Our target was a protein containing a thiamine-binding protein domain, and our binder was a nanobody.

The target sequence: MPSFRATIQITGLRPGHAPEEVMDMAVAAVGASHVVEANQLDIVAGIPRITVRFMVVASEYDAENQFARNAAVSMAHGVNMVATTGALRTFRRSAGKWLTV

The starting nanobody: QVQLAESGGGLVQAGGSLRLSCAASGRTFSILHMGWFRQAPGKERDFVAGITWSSGTKYYADSVKGRFTITRDNYKNTLYLQMDSLKPEDTAVYYCKGLSVDRSTGRYRFVWGQGTLVTVSS

Modelled complex:
């Protein structure tokens, strides 16, 4: 099964929402359609970043990448309900490395 | 809160079959997906198969494709793994894992079962 990760920068929290809701929205948005393998929060260059690792059903290479990009967009939509966001990126696991897709 | 309980493990000869079950129970939860993982002695816990709960989309590790079949029963909140053409290399403790959401709070939770031992003899 091809494995991917989606990352999104968090630039602020919308009024009336708790910080823990941001990860909950990210994981739920991806997990509705894909098996989620892991999630984490880190700080990169002073900016909080959420990462969700997930699987895509095996098919053709380009189709797998597009399903993953669609999952990342869904994650961003879910997160944007509770937070403001920056860069959204999608990576494919390939030969022990994460490649931008 | 959700709990997962595996059953169906045992000793089987190579080429044989086993069916594993994992029952999910608790209050006020929804399942997003569930899956099977396995851990052989001295090894890391590896993904075996997974299924999304609503759509029923199935995921398999390359090592088990064509031999294992994952299914679920939405009404019983039960996950199954049919393991056919078993090999000694399939010997491991098999764990059920789920991603659930508490319907009252919206909080997600990964949950693991206790594991069930599968031994495949040559």
């Amino acid at each position: 099964m091809p494995s991917f990760r989606a990352t999104i920068q968090i630039t602020g929290l919308r009024p009336g929402h708790a910080p823990e809701e941001v990860m909950d929205m990210a994981v739920a948005a991806v997990g509705a359609s894909h098996v989620v393998e892991a999630n984490q929060l880190d700080i990169v260059a002073g900016i909080p970043r959420i990462t969700v690792r997930f699987m895509v059903v095996a098919s053709e290479y380009d189709a797998e990448n597009q399903f993953a990009r669609n999952a990342a967009v869904s994650m961003a939509h879910g997160v944007n309900m509770v937070a403001t966001t920056g860069a959204l990126r999608t990576f494919r696991r390939s030969a022990g490395k994460w490649l931008t897709v | 809160q959700v709990q997962l309980a595996e059953s169906g493990g045992g000793l089987v000869q190579a080429g044989g079959s086993l069916r594993l079950s994992c029952a999910a129970s608790g209050r006020t939860f929804s399942i997003l997906h569930m899956g099977w993982f396995r851990q052989a002695p001295g090894k890391e816990r590896d993904f075996v198969a997974g299924i999304t709960w609503s759509s029923g989309t199935k995921y398999y590790a390359d090592s088990v494709k064509g031999r294992f079949t994952i299914t679920r029963d939405n009404y019983k909140n039960t996950l199954y793994l049919q393991m056919d053409s078993l090999k000694p290399e399939d010997t491991a403790v098999y764990y059920c894992k789920g991603l659930s959401v508490d319907r009252s709070t919206g909080r997600y939770r990964f949950v693991w079962g206790q594991g069930t031992l599968v031994t495949v003899s040559s």

The site of interest comprised a helical face from E20 to S33, the loop H34 to V36, strand residues E37, N39 and M55, and loop residues M1, V56 and V57. Numbering ran sequentially along each chain, without an antibody scheme.

All structures and outcomes were computed rather than measured, so please take each effect on binding as a prediction. Each mutant was compared with the best design so far, which I'll call the reference. Initially that was the starting nanobody, which could not be placed reliably on the target.

## Mutant 1: Y59H

The Y59H variant looked, in the prediction, like a worse binder than the reference. This swap put a smaller, more polar ring in CDR2. Neither design had a dependable pose, so contacts could not tell us why it lost.

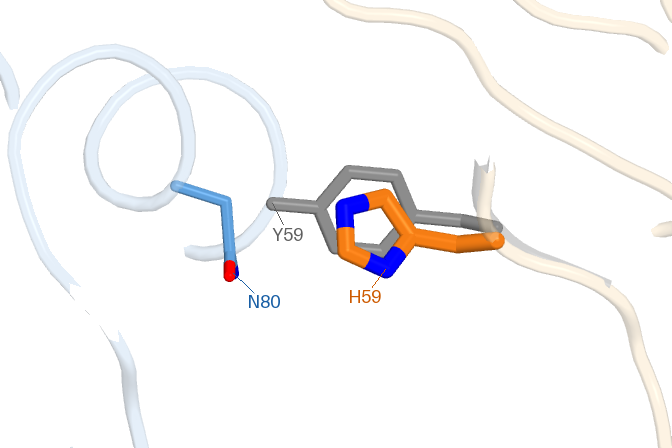
Y59H near target N80, with the old binder laid onto the new pose; in all close-ups, the old side chain is gray, the new one orange and target residues blue. The close-ups each come from a single predicted structure, whose polar contacts are dashed; the text counts only contacts that most of the models share.

## Mutant 2: L32I/L99F/R107K/Y108F

The predicted outcome of L32I/L99F/R107K/Y108F for engagement of the target was a loss. These were fairly conservative swaps, one in CDR1 and the rest in CDR3. The nanobody's placement stayed uncertain, and no single swap could be blamed.

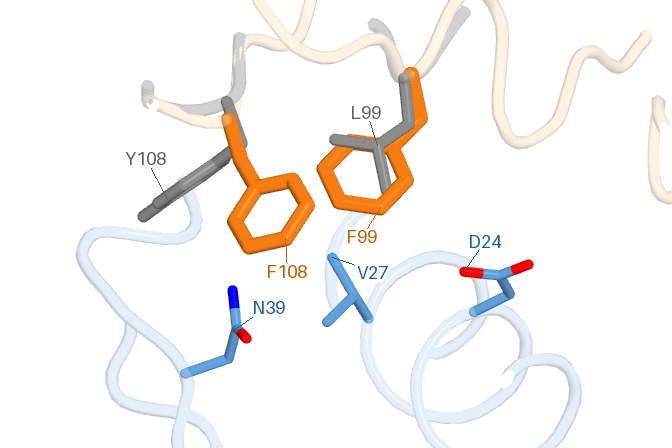
Y108F and L99F with target D24, V27 and N39, the old binder laid onto the new pose.

## Mutant 3: T57A/Y59T/G106N/Y108N

In mutant T57A/Y59T/G106N/Y108N, computed target binding was diminished. CDR2 and CDR3 each traded an aromatic ring for a small polar group, T57 was trimmed, and G106 gained an amide. Again, there was no trustworthy interface to interpret.

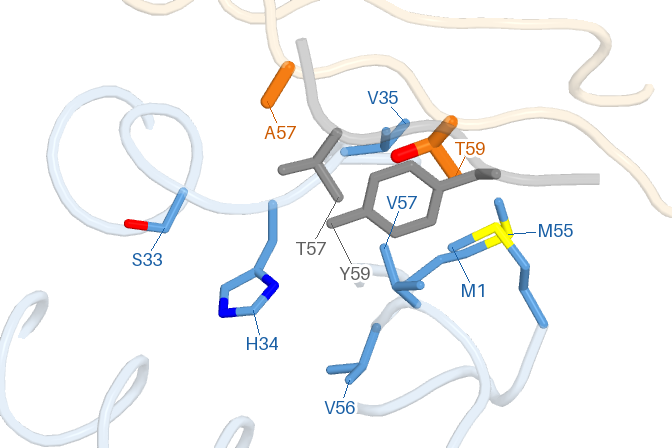
Y59T and T57A with target M1, S33 to V35, and M55 to V57.

## Mutant 4: L32P/Y59V/G106Y/Y108F

L32P/Y59V/G106Y/Y108F on the target: a probable impairment, by prediction. Proline restricts a backbone, and so does replacing glycine, so CDR1 and CDR3 may have stiffened. Without a settled pose, that remained a guess.

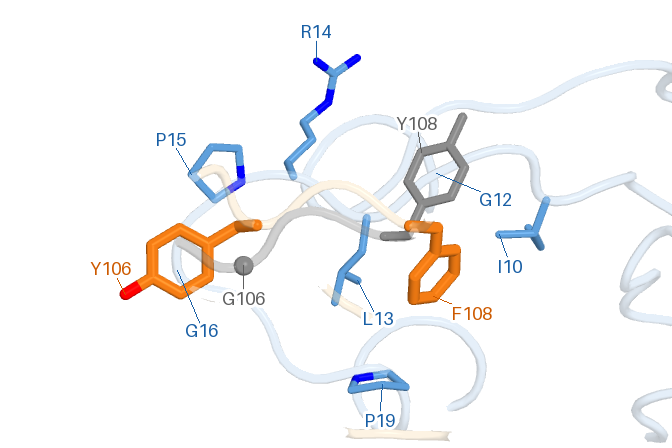
Y108F and G106Y with target I10, G12 to G16, and P19, the old binder laid onto the new pose.

## Mutant 5: H33D

Modeling suggested that, upon H33D, the binder lost affinity for the target. A negative charge at this CDR1 position left the binding mode unresolved and the loss unexplained. The starting nanobody was still our reference.

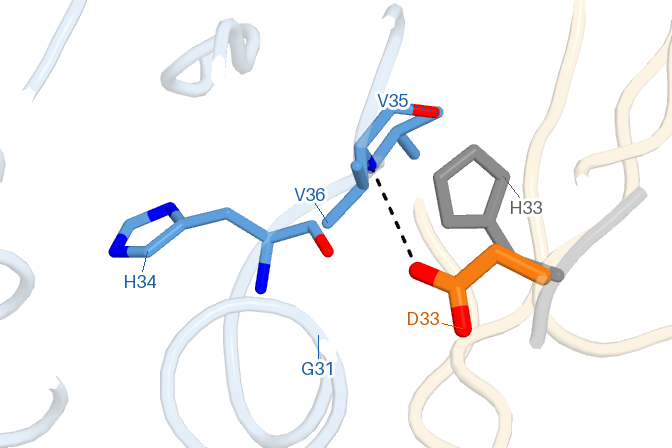
H33D with target G31, H34, V35 and V36, the old binder laid onto the new pose.

## Mutant 6: F29S/L32I/H33Q/T52I

The F29S/L32I/H33Q/T52I variant was predicted to be a better binder than the reference, and now we had a pose worth reading. In CDR1, Q33 hydrogen-bonded to the backbone of target G31, H34 and V36 while resting against V35. Glutamine's amide can both donate and accept hydrogen bonds, which suits the exposed backbone where a helix runs into a loop.

Around it, binder I32 sat against target G31, and I52 in CDR2 covered target S33, H34 and V35. Binder S29 made no consistent contact. It was tempting to credit the glutamine, but the swaps arrived together, and all four were carried forward as the new reference.

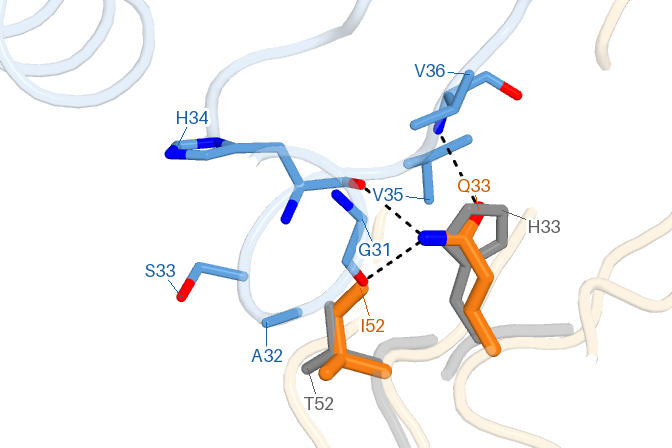
H33Q and T52I with the target stretch from G31 to V36.

## Mutant 7: T57I/K58Y/Y59I/V101M

The computed outcome of T57I/K58Y/Y59I/V101M for target engagement was a large loss. In the reference, binder Y59 lay against target M1, V35, M55, V56 and V57, and hydrogen-bonded to H34 and the backbone of S33. Binder T57 and K58 only grazed the target, while V101 in CDR3 met target A28. The mutant had no reliable pose. Losing the tyrosine was the obvious suspect, though these combined swaps could not establish that.

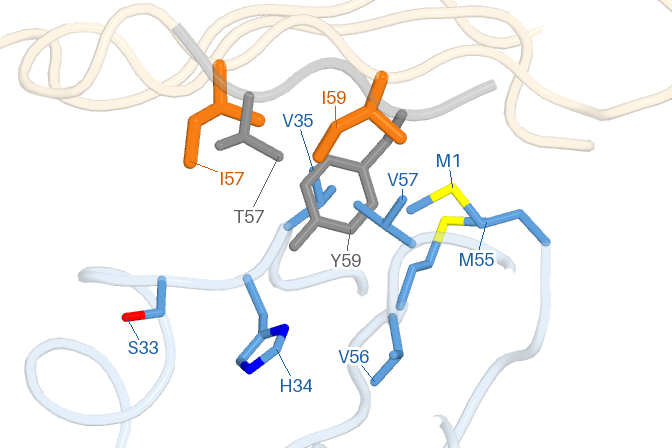
Y59I and T57I with target M1, S33 to V35, and M55 to V57.

## Mutant 8: Y59R

In mutant Y59R, predicted target binding was sharply diminished. This time the tyrosine changed alone, and that was enough to lose the defined pose. Its ring had faced methionines and valines, and a flexible, charged arginine was presumably a poor partner for so greasy a patch.

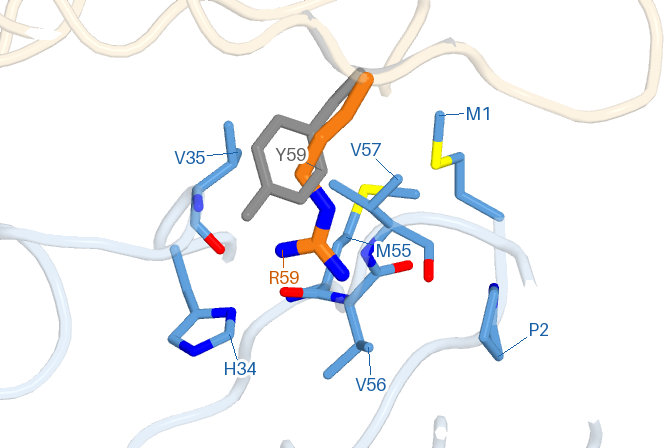
Y59R, laid onto the earlier design's pose, with target M1, P2, H34, V35 and M55 to V57.

## Mutant 9: I32E/Y59Q/G106N/R107H

I32E/Y59Q/G106N/R107H on the target: a severe predicted impairment. The nanobody could no longer be placed with confidence, and there were several possible reasons. A charge replaced the isoleucine next to target G31, and the Y59 ring was gone. So was binder R107, which had touched target E20 and formed a salt bridge with D24. The reference stayed as it was.

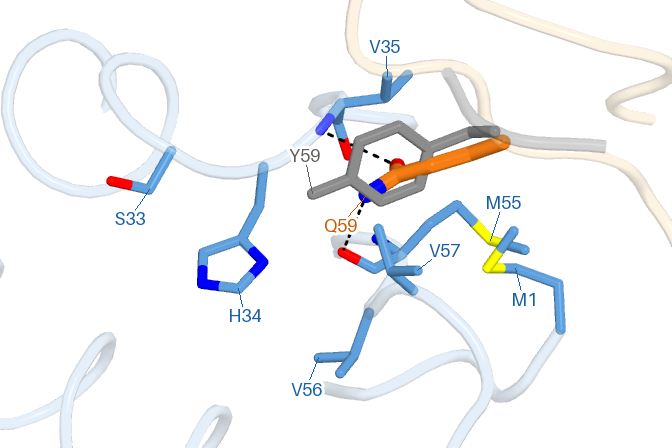
Y59Q with target M1, S33 to V35, and M55 to V57.

## Mutant 10: G106F

Modeling suggested that, upon G106F, the binder gained a great deal of affinity. The CDR3 glycine had merely brushed target D24, whereas the phenylalanine packed against M25 on the helix. Next door, binder R107 gained packing against target D24. Aromatic rings pair well with methionine, so the gain plausibly came from covering hydrophobic surface that glycine could not reach. G106F joined the reference.

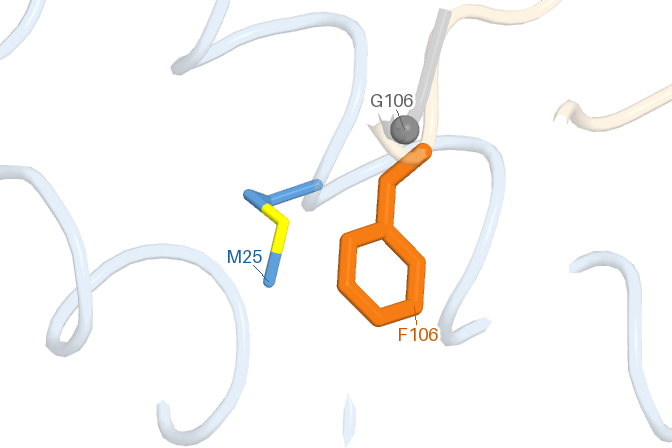
G106F with target M25.

## Mutant 11: F110W

The F110W variant looked like a worse binder than the reference in the model. This CDR3 position kept its contact with target V36, and the tryptophan even added a hydrogen bond to N39. Elsewhere, however, binder K97 lost its hydrogen bond to the backbone of target V36. The larger ring may have cost its surroundings more than it contributed, and F110 stayed.

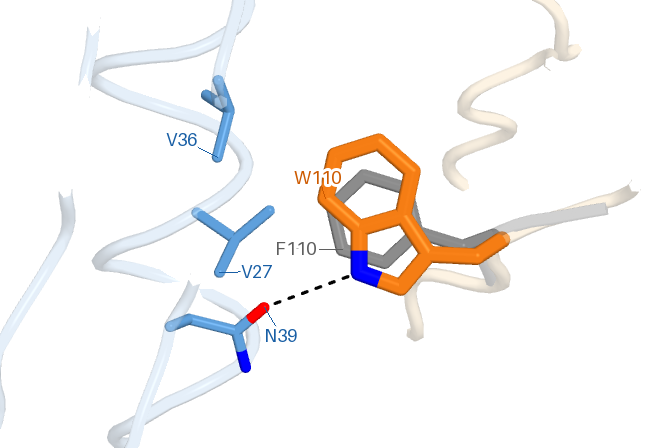
F110W with target V27, V36 and N39.

## Mutant 12: I31L/I32L/S100Y/Y108F

For engagement of the target, the predicted outcome of I31L/I32L/S100Y/Y108F was a heavy loss. Binder I31 and S100 had made no lasting contacts, but I32 had met target G31, and Y108 had lain across M23, D24 and V27 with a hydrogen bond to N39. Removing that tyrosine's hydroxyl or reshaping position 32 could have mattered. With four swaps and no credible pose, the cause stayed open.

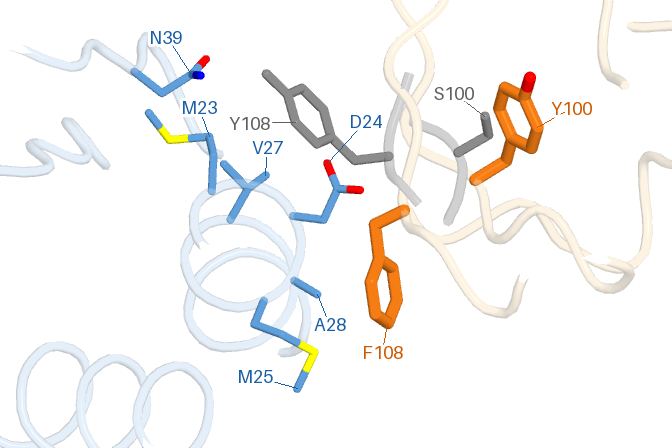
Y108F and S100Y with target M23, D24, M25, V27, A28 and N39.

## Mutant 13: Y59H

In mutant Y59H, now made on a reference with a defined pose, modeled binding was greatly diminished. Histidine still reached target M1, V35, M55 and V57, but the contact with V56 and the hydrogen bond to the S33 backbone disappeared. A ring alone was apparently insufficient here; tyrosine's length and hydroxyl seemed to be part of the fit.

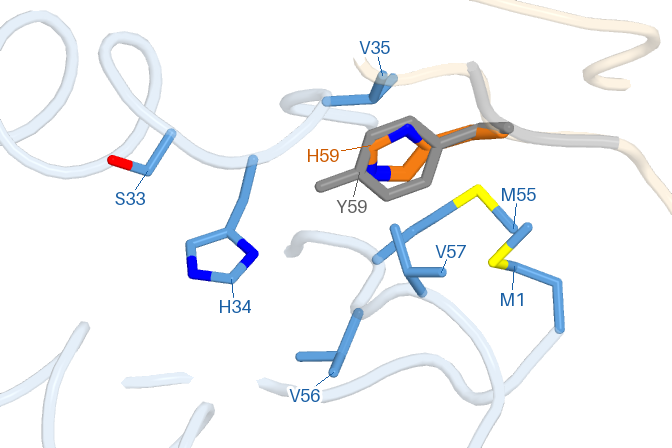
Y59H with target M1, S33 to V35, and M55 to V57.

## Mutant 14: Q33W

Q33W on the target: a large expected impairment. The glutamine had tied CDR1 to the backbone of target G31, H34 and V36, and with tryptophan no convincing pose remained. An indole is bulky and lacks the amide's accepting oxygen, so it probably could not reproduce that arrangement. Q33 was retained.

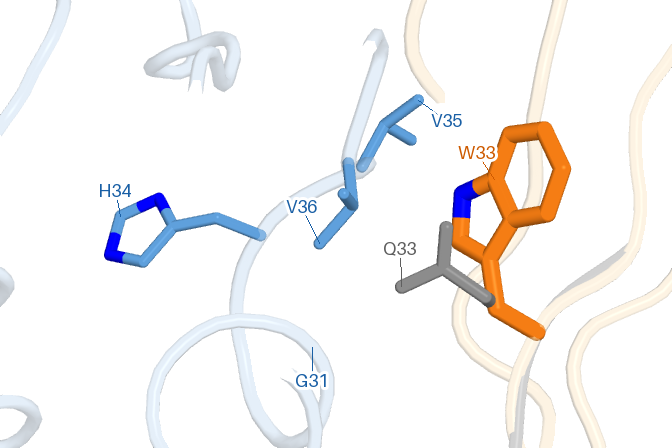
Q33W, laid onto the earlier design's pose, with target G31, H34, V35 and V36.

## Mutant 15: Y108H

Modeling suggested that, upon Y108H, the binder gained affinity for the target. The smaller CDR3 ring preserved the packing against target M23, D24 and V27. It gave up the hydrogen bond to N39 and bonded to D24 instead, through both side-chain and backbone interactions. Histidine can donate a hydrogen bond to a carboxylate, which may have anchored the loop better on the helix. Y108H was carried into the reference.

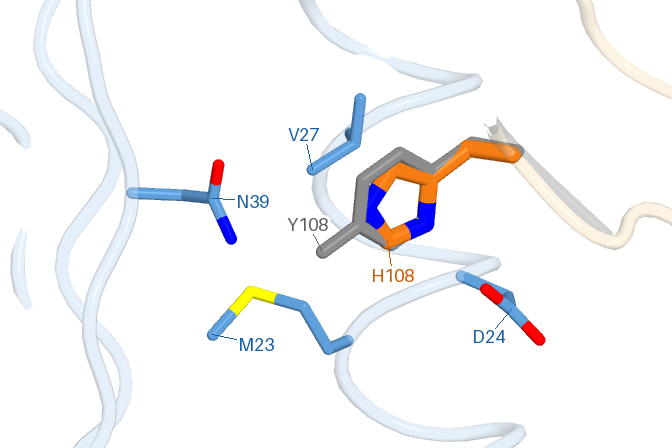
Y108H with target M23, D24, V27 and N39.

## Mutant 16: H108F

The H108F variant was predicted to be a much worse binder than the reference. Phenylalanine still covered target M23, D24 and V27, and touched N39 too, but the hydrogen bonds to D24 were gone. Tyrosine and histidine had each found a polar partner, so this position seemed to need hydrogen bonding as well as packing.

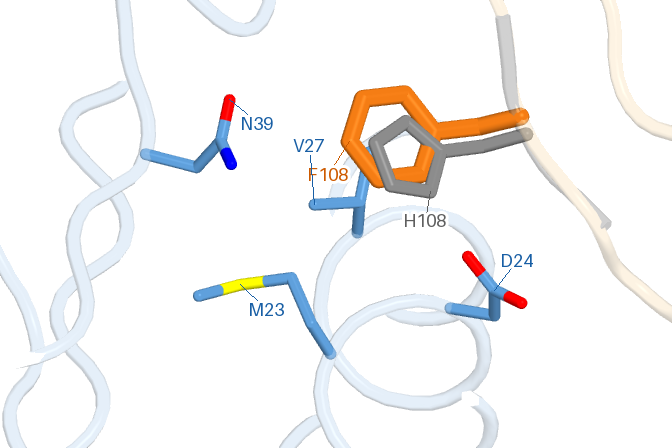
H108F with target M23, D24, V27 and N39.

## Mutant 17: L99Q

The computed outcome of L99Q for target engagement was a major loss. This CDR3 leucine had bridged target V27 on the helix and V36 in the loop, and without it the pose became uncertain. Glutamine is similar in size, so the likely problem was placing a polar amide between two valines. L99 stayed.

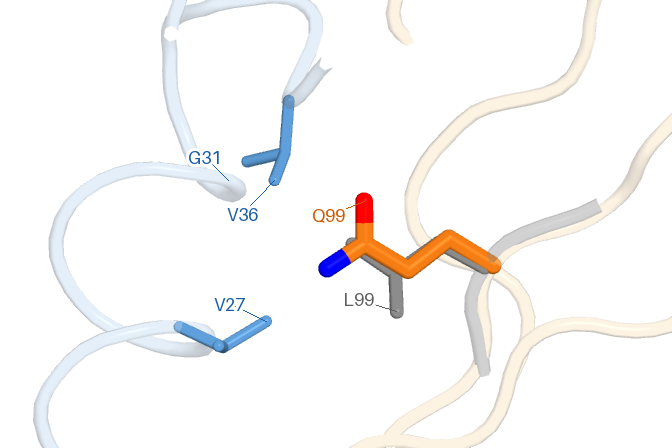
L99Q, laid onto the earlier design's pose, with target V27, G31 and V36.

## The design and its lessons

The best design overall was mutant 15, carrying F29S/L32I/H33Q/T52I/G106F/Y108H. It had a confidently modeled interface and was predicted to bind far better than the start.

Its sequence: QVQLAESGGGLVQAGGSLRLSCAASGRTSSIIQMGWFRQAPGKERDFVAGIIWSSGTKYYADSVKGRFTITRDNYKNTLYLQMDSLKPEDTAVYYCKGLSVDRSTFRHRFVWGQGTLVTVSS

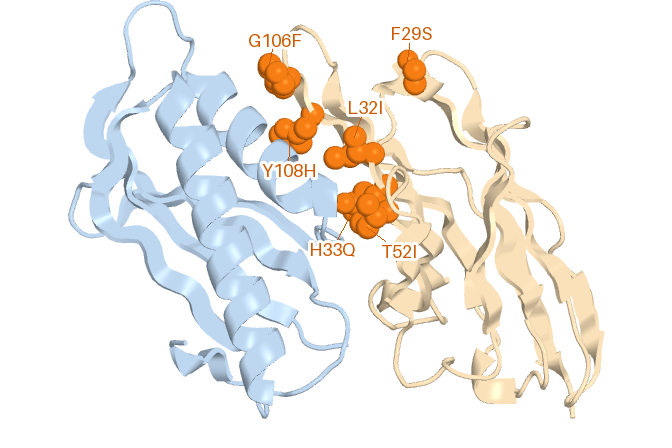
The whole final complex, with the target pale blue, the binder pale orange and side chains that differ from the start as orange spheres.

So what did this target want? Where its helix ran into the loop, the predictions favored a slim amide, binder Q33, to bond with exposed backbone, flanked by I32 and I52, whose separate contributions were never isolated. On the neighboring methionine and valine patch, they favored tyrosine at binder position 59. The framework also took part there, with F47 against target M55 and D62 bonded to the backbone of target M1.

In CDR3, the predictions favored hydrophobic side chains facing hydrophobic ones: L99 on target V27 and V36, V101 on A28, F106 on M25, and F110 on V36. Target D24 was best served by polar partners, a salt bridge from R107 and hydrogen bonding from H108.

The swaps to avoid, by these predictions, were tryptophan at binder position 33 or 110, arginine or histidine at 59, a polar amide at 99, and a ring unable to hydrogen-bond at 108.